# Tuning an antibody Fv against a bacterial toxin

The starting design is an antibody Fv that sits across a largely helical face of a bacterial toxin and reaches into the neighbouring loops. All structures and binding outcomes here are computed predictions, not measurements.

Target sequence: MNTLPDTHVREASGCPSPVTIWQTLLTRLLDQHYGLTLNDTPFADERVIEQHIEAGISLCDAVNFLVEKYALVRTDQPGFSACTRSPLINSIDILRARRVTGLMTRDNYRTVNNITLGKHPEAK

Starting design: VH: QVQLVQSGAEVKKPGASVKVSCKAFGYTFTRSSMHWVRQAPGQGLEWVGWIFLYSGKTRYAQKFQGRVTMTRDTSISTAYMELSRLRSDDTAVYYCARLALGLKGPPEDYWGQGTMVTVSS VL: DIQMTQSPSSVSASVGDRVTIACQASQSVVNELNWYQQRPGKAPQLLIYKATNLQSGVPSRFSGSGSGTDFTLTINSLQPEDFATYYCQQDLIPPFTFGGGTKLEIK

Modelled complex:
């Protein structure tokens, strides 16, 4: 694979590091669904993110672990389905966050998919 | 005031199963996780697992994977832990606990009284 | 799994003494470290959460310090009711492992 310079799409076409991908997606997911910032959680420390990636933990499981641990309540659909829906996020929520944050491009799709699913080969 | 009341002591033979109950009083049952922690006589605390009471999703310590099942019945505010294929080293007091140390809310630290499970031939 | 190592396993002390108990994690738990007190025949009780915060109703003679891998529980001016077993626990990543415990005995 050969990456040529292109000033118009260089930032958008580049593939961020696994930590940056997690930071970007966690920031969106926590804000969208729970009204939280990254700094409200242990994921403010990028060593915590690295530990999760190395352990092969999926991004969905990492967020849902916070929901389970801290008894988080969804804030994104109040009054419509809050009482009857799970407080957990799912794979559709992950895909939507990837779309909004520019992590579903042709250049990054497979890499981001693998990182969010915990299929990172260096996790040991 | 939140209170967790567990089922009574059990004496079991090796190879049997035990199901311990934990009934919650005085607060919202489904918003948090229920932990199970055991303690063998004269030994330290050992985390067995937890169940997210809303969904019933569970996480178990690897040592117990395949032998423990945690469930709940939200209609009676009760959590259960079942441990199968018992052996003598499963002899312990089994505690249920609500330990949700929230980001914004007050920490929860409610423990049941413990259930002694004795496994002997 | 994150291993939690407590030291010492037991300590003898007198009323009025200052006691420190150490807890070391095999990898960083940031500040996700809790301290529990267990009196004989009783369920554990939370003393300190997130390494340094006193639970409601816990006397100010208890304090927690540390972050990352190395943590300390300090009891200033021991009282008779403080003779118990103390456990650290990490709750960053399951399994939420406990330290082996430190039994604090009257000298």
């Amino acid at each position: 694979m050969n990456t040529l310079p292109d000033t118009h799409v260089r930032e958008a076409s580049g593939c961020p590091s696994p930590v940056t991908i997690w930071q970007t997606l966690l920031t969106r997911l926590l804000d969208q669904h729970y009204g939280l910032t990254l700094n409200d959680t242990p994921f403010a420390d990028e060593r915590v993110i690295e530990q999760h990636i190395e352990a092969g933990i999926s991004l969905c499981d990492a967020v849902n672990f916070l929901v389970e641990k801290y008894a988080l309540v969804r804030t994104d659909q109040p009054g419509f389905s809050a009482c009857t829906r799970s407080p957990l996020i799912n794979s559709i929520d992950i895909l939507r966050a990837r779309r909004v944050t520019g992590l579903m491009t042709r250049d990054n799709y497979r890499t981001v998919n693998n990182i969010t699913l915990g299929k990172h080969p260096e996790a040991k | 005031q939140v209170q967790l009341v567990q089922s009574g002591a059990e004496v079991k033979k090796p190879g049997a199963s035990v199901k311990v109950s934990c009934k919650a009083f005085g607060y919202t049952f489904t918003r948090s996780s229920m932990h199970w922690v055991r303690q063998a006589p004269g030994q330290g605390l050992e985390w067995v697992g937890w169940i997210f009471l809303y969904s019933g999703k569970t996480r178990y310590a690897q040592k117990f994977q395949g032998r423990v099942t945690m469930t709940r019945d939200t209609s009676i505010s009760t959590a259960y832990m079942e441990l199968s294929r018992l052996r003598s080293d499963d002899t312990a007091v089994y505690y249920c606990a609500r330990l949700a140390l929230g980001l914004k809310g007050p920490p929860e630290d409610y423990w049941g009284q413990g259930t002694m499970v004795t496994v002997s031939s | 799994d994150i291993q939690m190592t407590q030291s010492p396993s037991s300590v003898s002390a007198s009323v009025g003494d200052r006691v420190t108990i150490a807890c070391q994690a095999s990898q960083s738990v940031v500040n996700e470290l809790n301290w529990y007190q267990q009196r004989p025949g009783k369920a554990p009780q939370l003393l300190i959460y997130k390494a340094t915060n006193l639970q409601s109703g816990v006397p100010s003679r208890f304090s927690g310090s540390g972050s990352g891998t190395d943590f300390t529980l300090t009891i200033n001016s021991l009282q008779p009711e403080d003779f118990a077993t103390y456990y650290c626990q990490q709750d960053l990543i399951p399994p939420f492992t406990f330290g082996g415990g430190t039994k604090l005995e009257i000298k």

Binder residues carry H: for the heavy chain or L: for the light chain, and residues without a prefix belong to the toxin. Numbering runs sequentially along each chain, not by an antibody scheme.

The middle of the site is a helical stretch bearing Phe65, Glu68, Lys69 and Tyr70. The heavy chain meets Glu68 with H:Ser33, H:Trp50, H:Phe52 and H:Arg59, while L:Glu32 and L:Asp91 form salt bridges with Lys69. Further out, H:Tyr54 lies along the loop from Arg85 to Pro87, H:Leu103 rests against Leu36, Asp40, Tyr70 and Leu72, and the light chain covers Pro42, Val48 and His52.

## 1. H:Ser55Ala

H:Ser55Ala is predicted to leave the stability of the complex about unchanged. This CDR-H2 residue only grazes Leu88, whether serine or alanine, which suggests the hydroxyl does little at the interface. A few contacts rearrange elsewhere, and the start remains the working design.

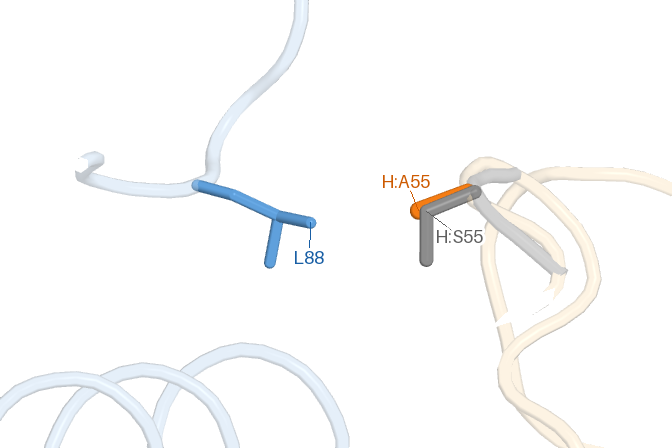
H:Ser55Ala beside Leu88, with the old binder laid onto the new pose, the old side chain in gray, the new one in orange and the target in blue. Only one of the repeated predictions is pictured each time, with dashes for its possible hydrogen bonds; the description keeps to bonds found in a majority of the models.

## 2. H:Leu101Lys

The H:Leu101Lys mutant is predicted to bind the toxin better. The leucine in CDR-H3 only brushes Lys69 and Tyr70, whereas the lysine makes a main-chain hydrogen bond to the backbone of Lys69. H:Ser33 also moves its hydrogen bond from the backbone of Glu68 to the side chain, though some packing on Lys69 and Pro87 is lost.

The new charge finds no salt bridge, so I suspect the benefit comes from how the loop sits. This mutant becomes the working design.

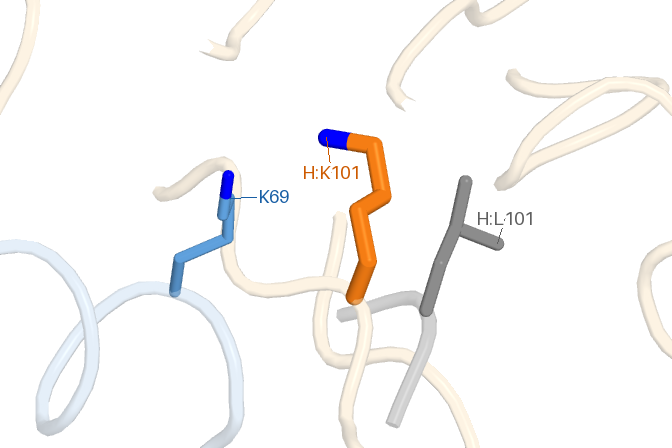
H:Leu101Lys shown with the toxin's Lys69.

## 3. H:Ser33Asn

I'd call H:Ser33Asn a big loser for predicted binding. In CDR-H1, the serine both hydrogen-bonds to Glu68 and packs against it. Asparagine keeps a hydrogen bond but loses the packing, while H:Arg98 loses its salt bridge to Glu68 and H:Arg31 comes off Cys83.

The larger amide probably fits poorly here, and a new backbone bond from H:Lys101 to Tyr70 does not make up for it. Serine stays.

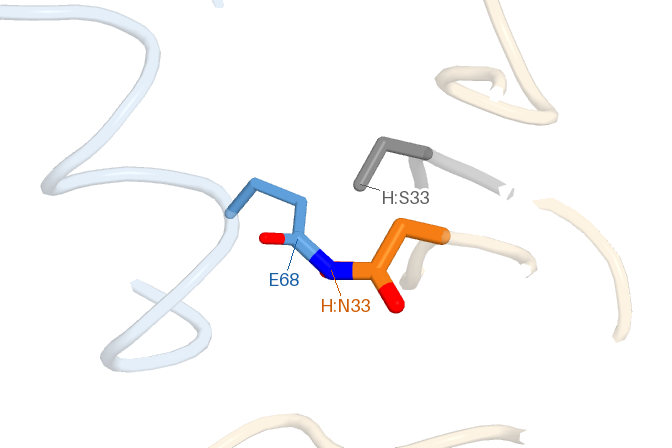
H:Ser33Asn shown with Glu68.

## 4. H:Phe52Leu and H:Lys57Gly

With H:Phe52Leu and H:Lys57Gly in place, the Fv is expected to bind about the same. In CDR-H2, phenylalanine against Asn64 gives way to leucine against Glu68, and glycine removes the salt bridge from H:Lys57 to Asp61.

That bridge may be worth little, as exposed ion pairs often are, or the two mutations may offset each other. Neither is carried forward.

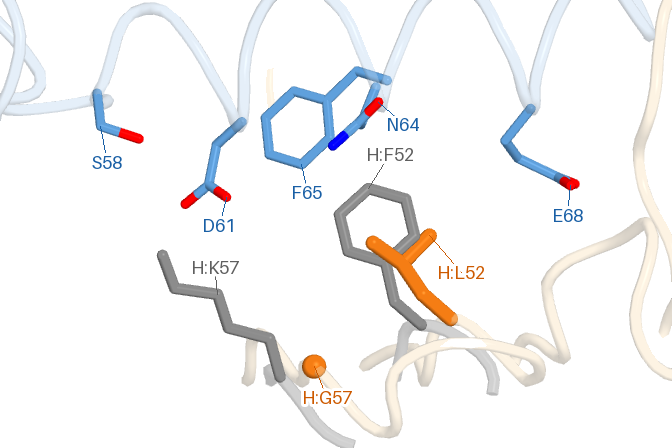
H:Phe52Leu and H:Lys57Gly with Ser58, Asp61, Asn64, Phe65 and Glu68.

## 5. L:Glu32Val

L:Glu32Val is worth a look, because it severely impairs predicted binding. The CDR-L1 glutamate rests on Pro42, pairs with Lys69 and hydrogen-bonds to Tyr70. Valine keeps only the Pro42 contact, and the heavy chain also gives up contacts with Glu68, Tyr70 and Cys83.

My reading is that this spot needs the carboxylate, since a short hydrocarbon can neither balance a lysine's charge nor accept a tyrosine's hydrogen bond. The working design keeps glutamate.

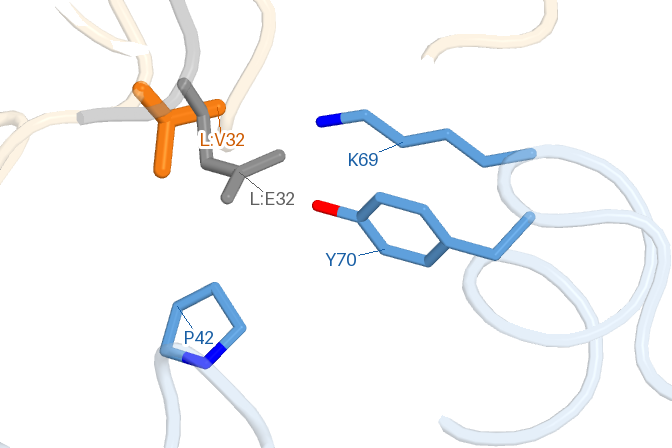
L:Glu32Val with Pro42, Lys69 and Tyr70.

## 6. H:Gly102Tyr

H:Gly102Tyr greatly destabilizes the modelled complex. The glycine bonds backbone to backbone with Lys69, while tyrosine loses that bond and hardly reaches Tyr70. The pose shifts, and H:Ser33 loses its hydrogen bond and packing with Glu68.

Glycine allows close approaches and backbone angles that other residues resist, and CDR-H3 probably relies on one or both. The mutation is dropped.

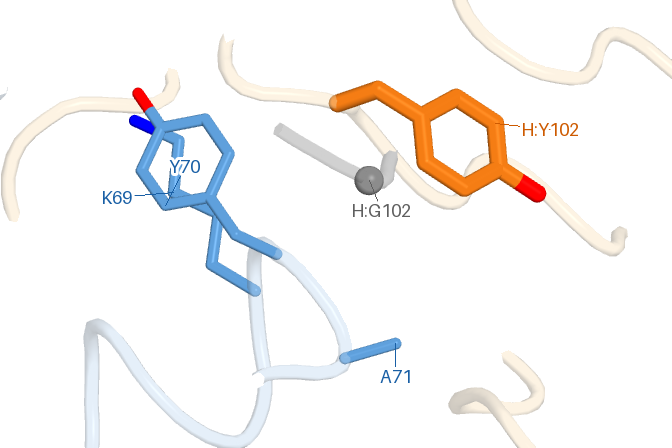
H:Gly102Tyr with Lys69, Tyr70 and Ala71.

## 7. H:Ser33Thr

The H:Ser33Thr mutant is predicted to bind worse. Threonine still packs against Glu68 but now hydrogen-bonds to it through its own backbone. As with asparagine, H:Arg98 loses its bridge to Glu68 and H:Arg31 leaves Cys83.

Both replacements are larger than serine, so limited room is a reasonable explanation, with threonine the milder misfit. Serine stays again.

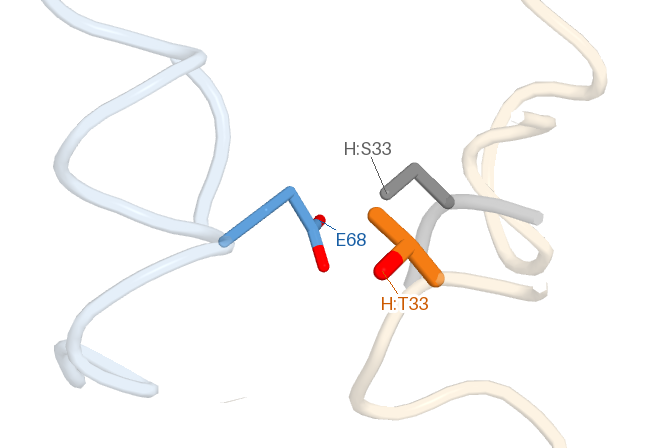
H:Ser33Thr next to Glu68.

## 8. H:Phe52Ser

I'd call H:Phe52Ser a winner for predicted binding. The ring's contact with Asn64 is replaced by a hydrogen bond from serine to Glu68, and H:Tyr54 settles onto Pro87. In exchange, Glu68 loses its side-chain bond and packing with H:Ser33 and its bridge to H:Arg98, so that bridge is apparently not essential.

A small hydrogen-bond donor seems to suit this carboxylate better than a hydrophobe does, which also fits the lack of gain in the double mutant carrying leucine. H:Ser52 joins H:Lys101 in the working design.

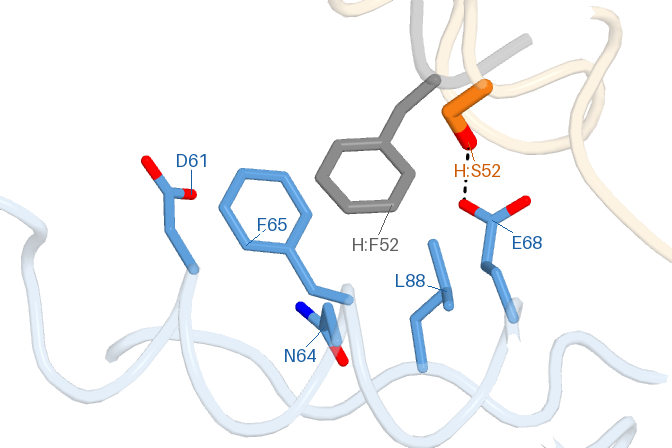
H:Phe52Ser with Asp61, Asn64, Phe65, Glu68 and Leu88.

## 9. H:Tyr54Phe

With H:Tyr54Phe in place, predicted binding is much the same. Either ring lies against Ser86, Pro87 and Leu88, so the aromatic surface, more than the hydroxyl, appears to do the work at this CDR-H2 position. The working design keeps tyrosine.

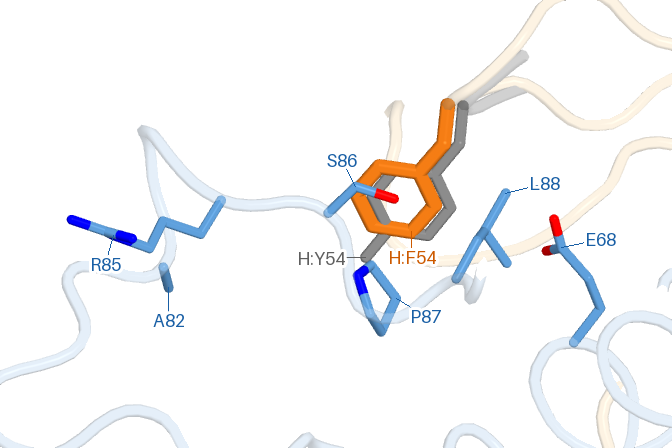
H:Tyr54Phe with Glu68, Ala82 and the stretch from Arg85 to Leu88.

## 10. H:Leu103Val

H:Leu103Val deserves a look, because it impairs modelled binding. From CDR-H3, leucine spans a hydrophobic patch made of Leu36, Tyr70 and Leu72, but valine reaches only Tyr70.

Valine is a carbon shorter and branches next to the backbone, so the likely problem is reach. Added packing by H:Ser33 and L:Lys50 does not compensate, and leucine stays.

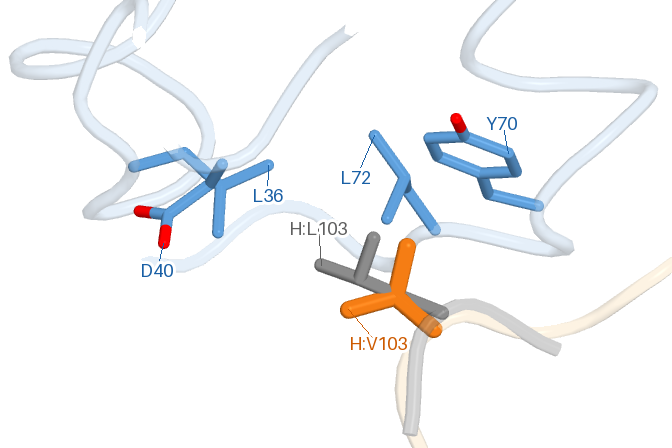
H:Leu103Val with Leu36, Asp40, Tyr70 and Leu72.

## 11. H:Trp50Leu and L:Asp91Glu

Together, H:Trp50Leu and L:Asp91Glu are predicted to destabilize the complex. The CDR-H2 tryptophan leans on Phe65, whereas leucine finds no lasting contact. In CDR-L3, glutamate keeps the aspartate's backbone hydrogen bond and packing with Lys69 but loses the salt bridge.

Conserving a charge does not conserve its position, and the extra methylene may misplace the carboxylate. Either mutation or both could account for the loss, and neither is kept.

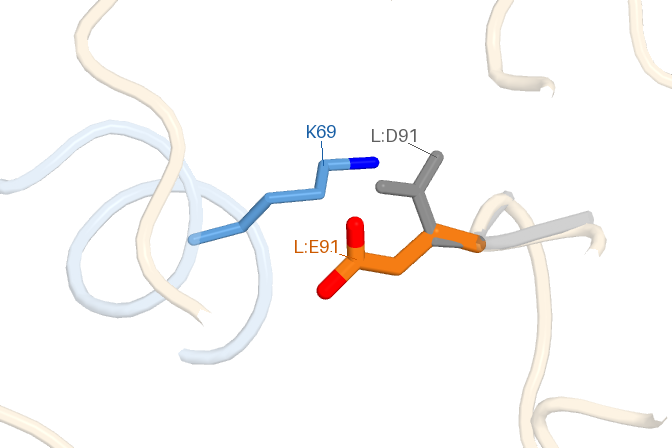
L:Asp91Glu shown with Lys69.

## 12. H:Leu53Asn and H:Arg59Trp

The mutant with H:Leu53Asn and H:Arg59Trp is predicted to bind about as well as the working design. H:Leu53 only skims Glu68, and asparagine makes no consistent contact. Further along CDR-H2, tryptophan gives up the arginine's salt bridge to Asp61, stays against Phe65 and adds Ile57.

This could be an even trade of charge pairing for hydrophobic contact, though the pair hides each mutation's own effect. The working design is unchanged.

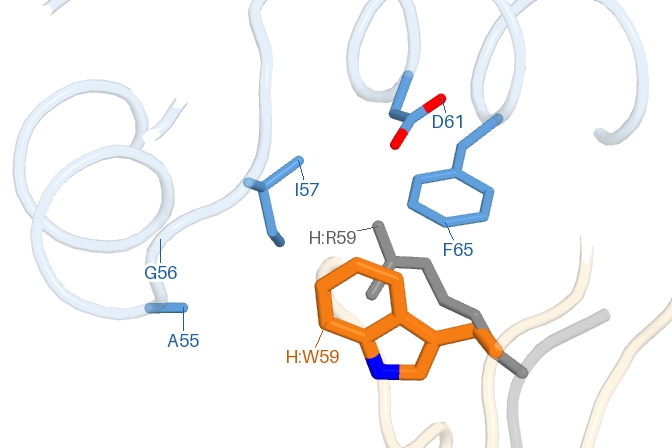
H:Arg59Trp with Ala55, Gly56, Ile57, Asp61 and Phe65.

## 13. H:Ala100Val and L:Phe96Leu

I'd call H:Ala100Val with L:Phe96Leu a winning pair for predicted binding. In CDR-H3, alanine lightly touches Glu68 and Lys69, and valine extends that light contact to Tyr70 and Ala71. In CDR-L3, the phenylalanine has no stable contact in the working design, while leucine packs against Phe65. L:Lys50 also gains packing on Tyr70, although H:Arg59 leaves Phe65 and L:Leu92 leaves His52.

A better fit around the central helix is plausible, but neither mutation can take the credit alone. Both enter the working design.

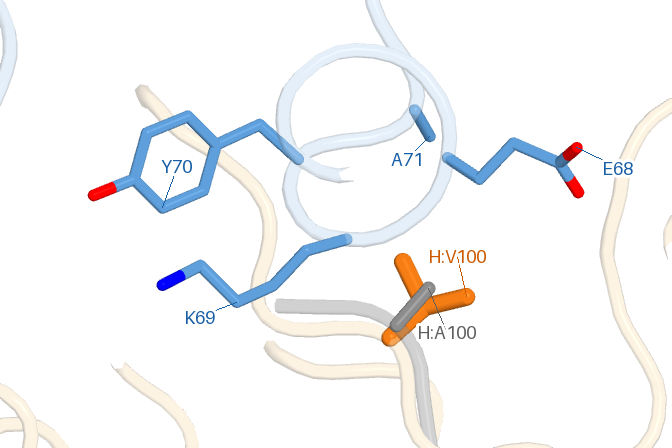
H:Ala100Val with Glu68, Lys69, Tyr70 and Ala71.

## 14. H:Tyr54Phe

With H:Tyr54Phe placed in this newer background, the Fv is again expected to bind about the same. Here tyrosine covers Arg85 through Leu88 and hydrogen-bonds to the backbone of Ser86. Phenylalanine keeps only the packing on Ser86 and Pro87.

That seems to be enough, perhaps because a hydrogen bond at the rim merely replaces one with water. Tyrosine is retained.

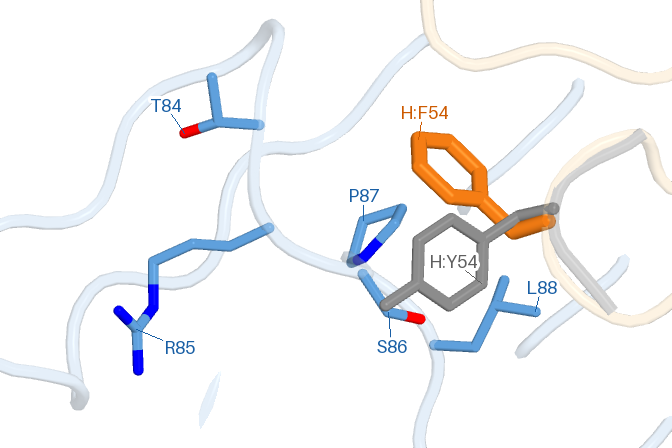
H:Tyr54Phe with Thr84, Arg85, Ser86, Pro87 and Leu88.

## 15. L:Ile93Tyr

L:Ile93Tyr is worth a look, because it hardly moves predicted binding. Both side chains pack from CDR-L3 against Gln51, His52 and Ile57. Nearby, L:Gln27 swaps its hydrogen bond to Gln51 for packing, and L:Val30 loses Asp45.

There appears to be room for a ring, but the extra bulk finds no new partner. Isoleucine stays.

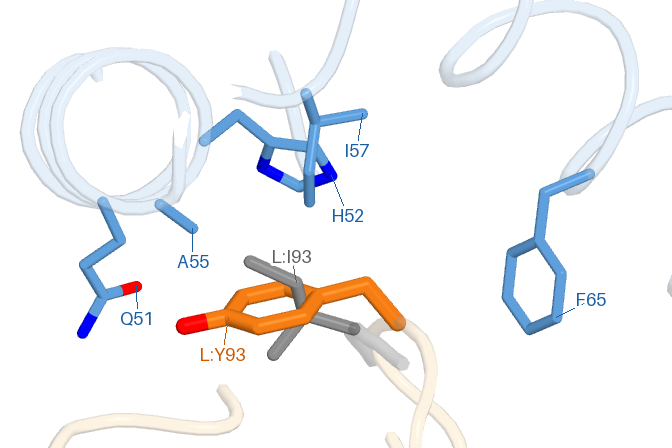
L:Ile93Tyr with Gln51, His52, Ala55, Ile57 and Phe65.

## 16. L:Leu96His

L:Leu96His destabilizes the modelled complex. Leucine sits against Phe65, while histidine holds no steady contact with the toxin. H:Trp50 also comes off Glu68, and L:Lys50 off Tyr70.

Histidine is flat and more polar, and phenylalanine had also lost touch with Phe65, so an aliphatic shape may fit best. This comparison favors leucine over histidine but does not say which half of mutant 13 supplied the gain. Leucine stays.

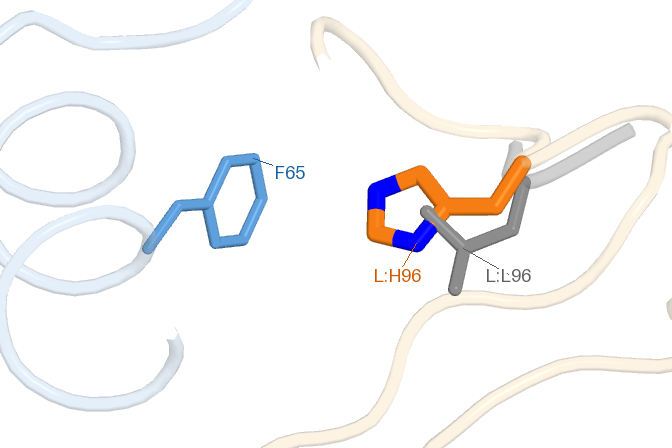
L:Leu96His shown with Phe65.

## The resulting design and what the toxin wants

The best design of the series is mutant 13, which carries H:Phe52Ser, H:Ala100Val, H:Leu101Lys and L:Phe96Leu. It is predicted to bind far better than the start, and its interface is modelled with confidence.

Final design: VH: QVQLVQSGAEVKKPGASVKVSCKAFGYTFTRSSMHWVRQAPGQGLEWVGWISLYSGKTRYAQKFQGRVTMTRDTSISTAYMELSRLRSDDTAVYYCARLVKGLKGPPEDYWGQGTMVTVSS VL: DIQMTQSPSSVSASVGDRVTIACQASQSVVNELNWYQQRPGKAPQLLIYKATNLQSGVPSRFSGSGSGTDFTLTINSLQPEDFATYYCQQDLIPPLTFGGGTKLEIK

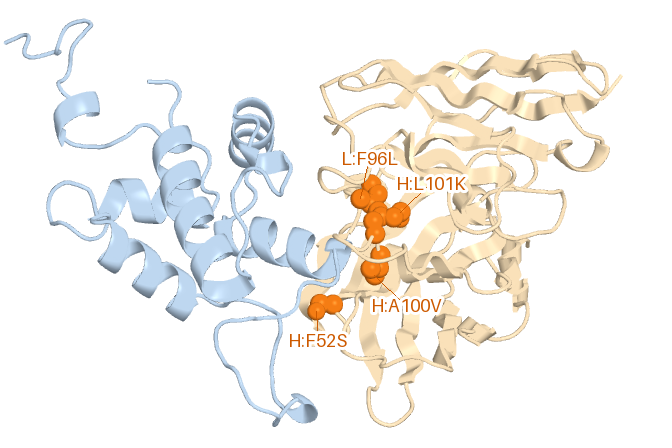
The whole final complex, with the toxin in pale blue, the Fv in pale orange and the side chains that differ from the start as orange spheres.

The predictions favor a close polar fit around Glu68, Lys69 and Tyr70. For Glu68, that means small residues, H:Ser33 and the hydrogen-bonding H:Ser52. For Lys69, it means a carboxylate at L:Glu32, which also bonds to Tyr70, and probably another at L:Asp91. CDR-H3 does best with H:Lys101 and H:Gly102, which appear to let its backbone meet the toxin's.

Around that centre, the models prefer hydrophobic side chains of suitable length and shape: H:Leu103 across Leu36, Tyr70 and Leu72, and L:Leu96 on Phe65 in combination with H:Val100. I would keep H:Trp50 too, although it is only changed as part of a pair. The rim is more forgiving, with little predicted effect from phenylalanine in place of H:Tyr54, alanine in place of H:Ser55 or tyrosine in place of L:Ile93.

The predictions argue against enlarging H:Ser33, putting a bulky side chain at H:Gly102, replacing the L:Glu32 carboxylate with a hydrophobe, shortening H:Leu103, or swapping L:Leu96 for a polar ring.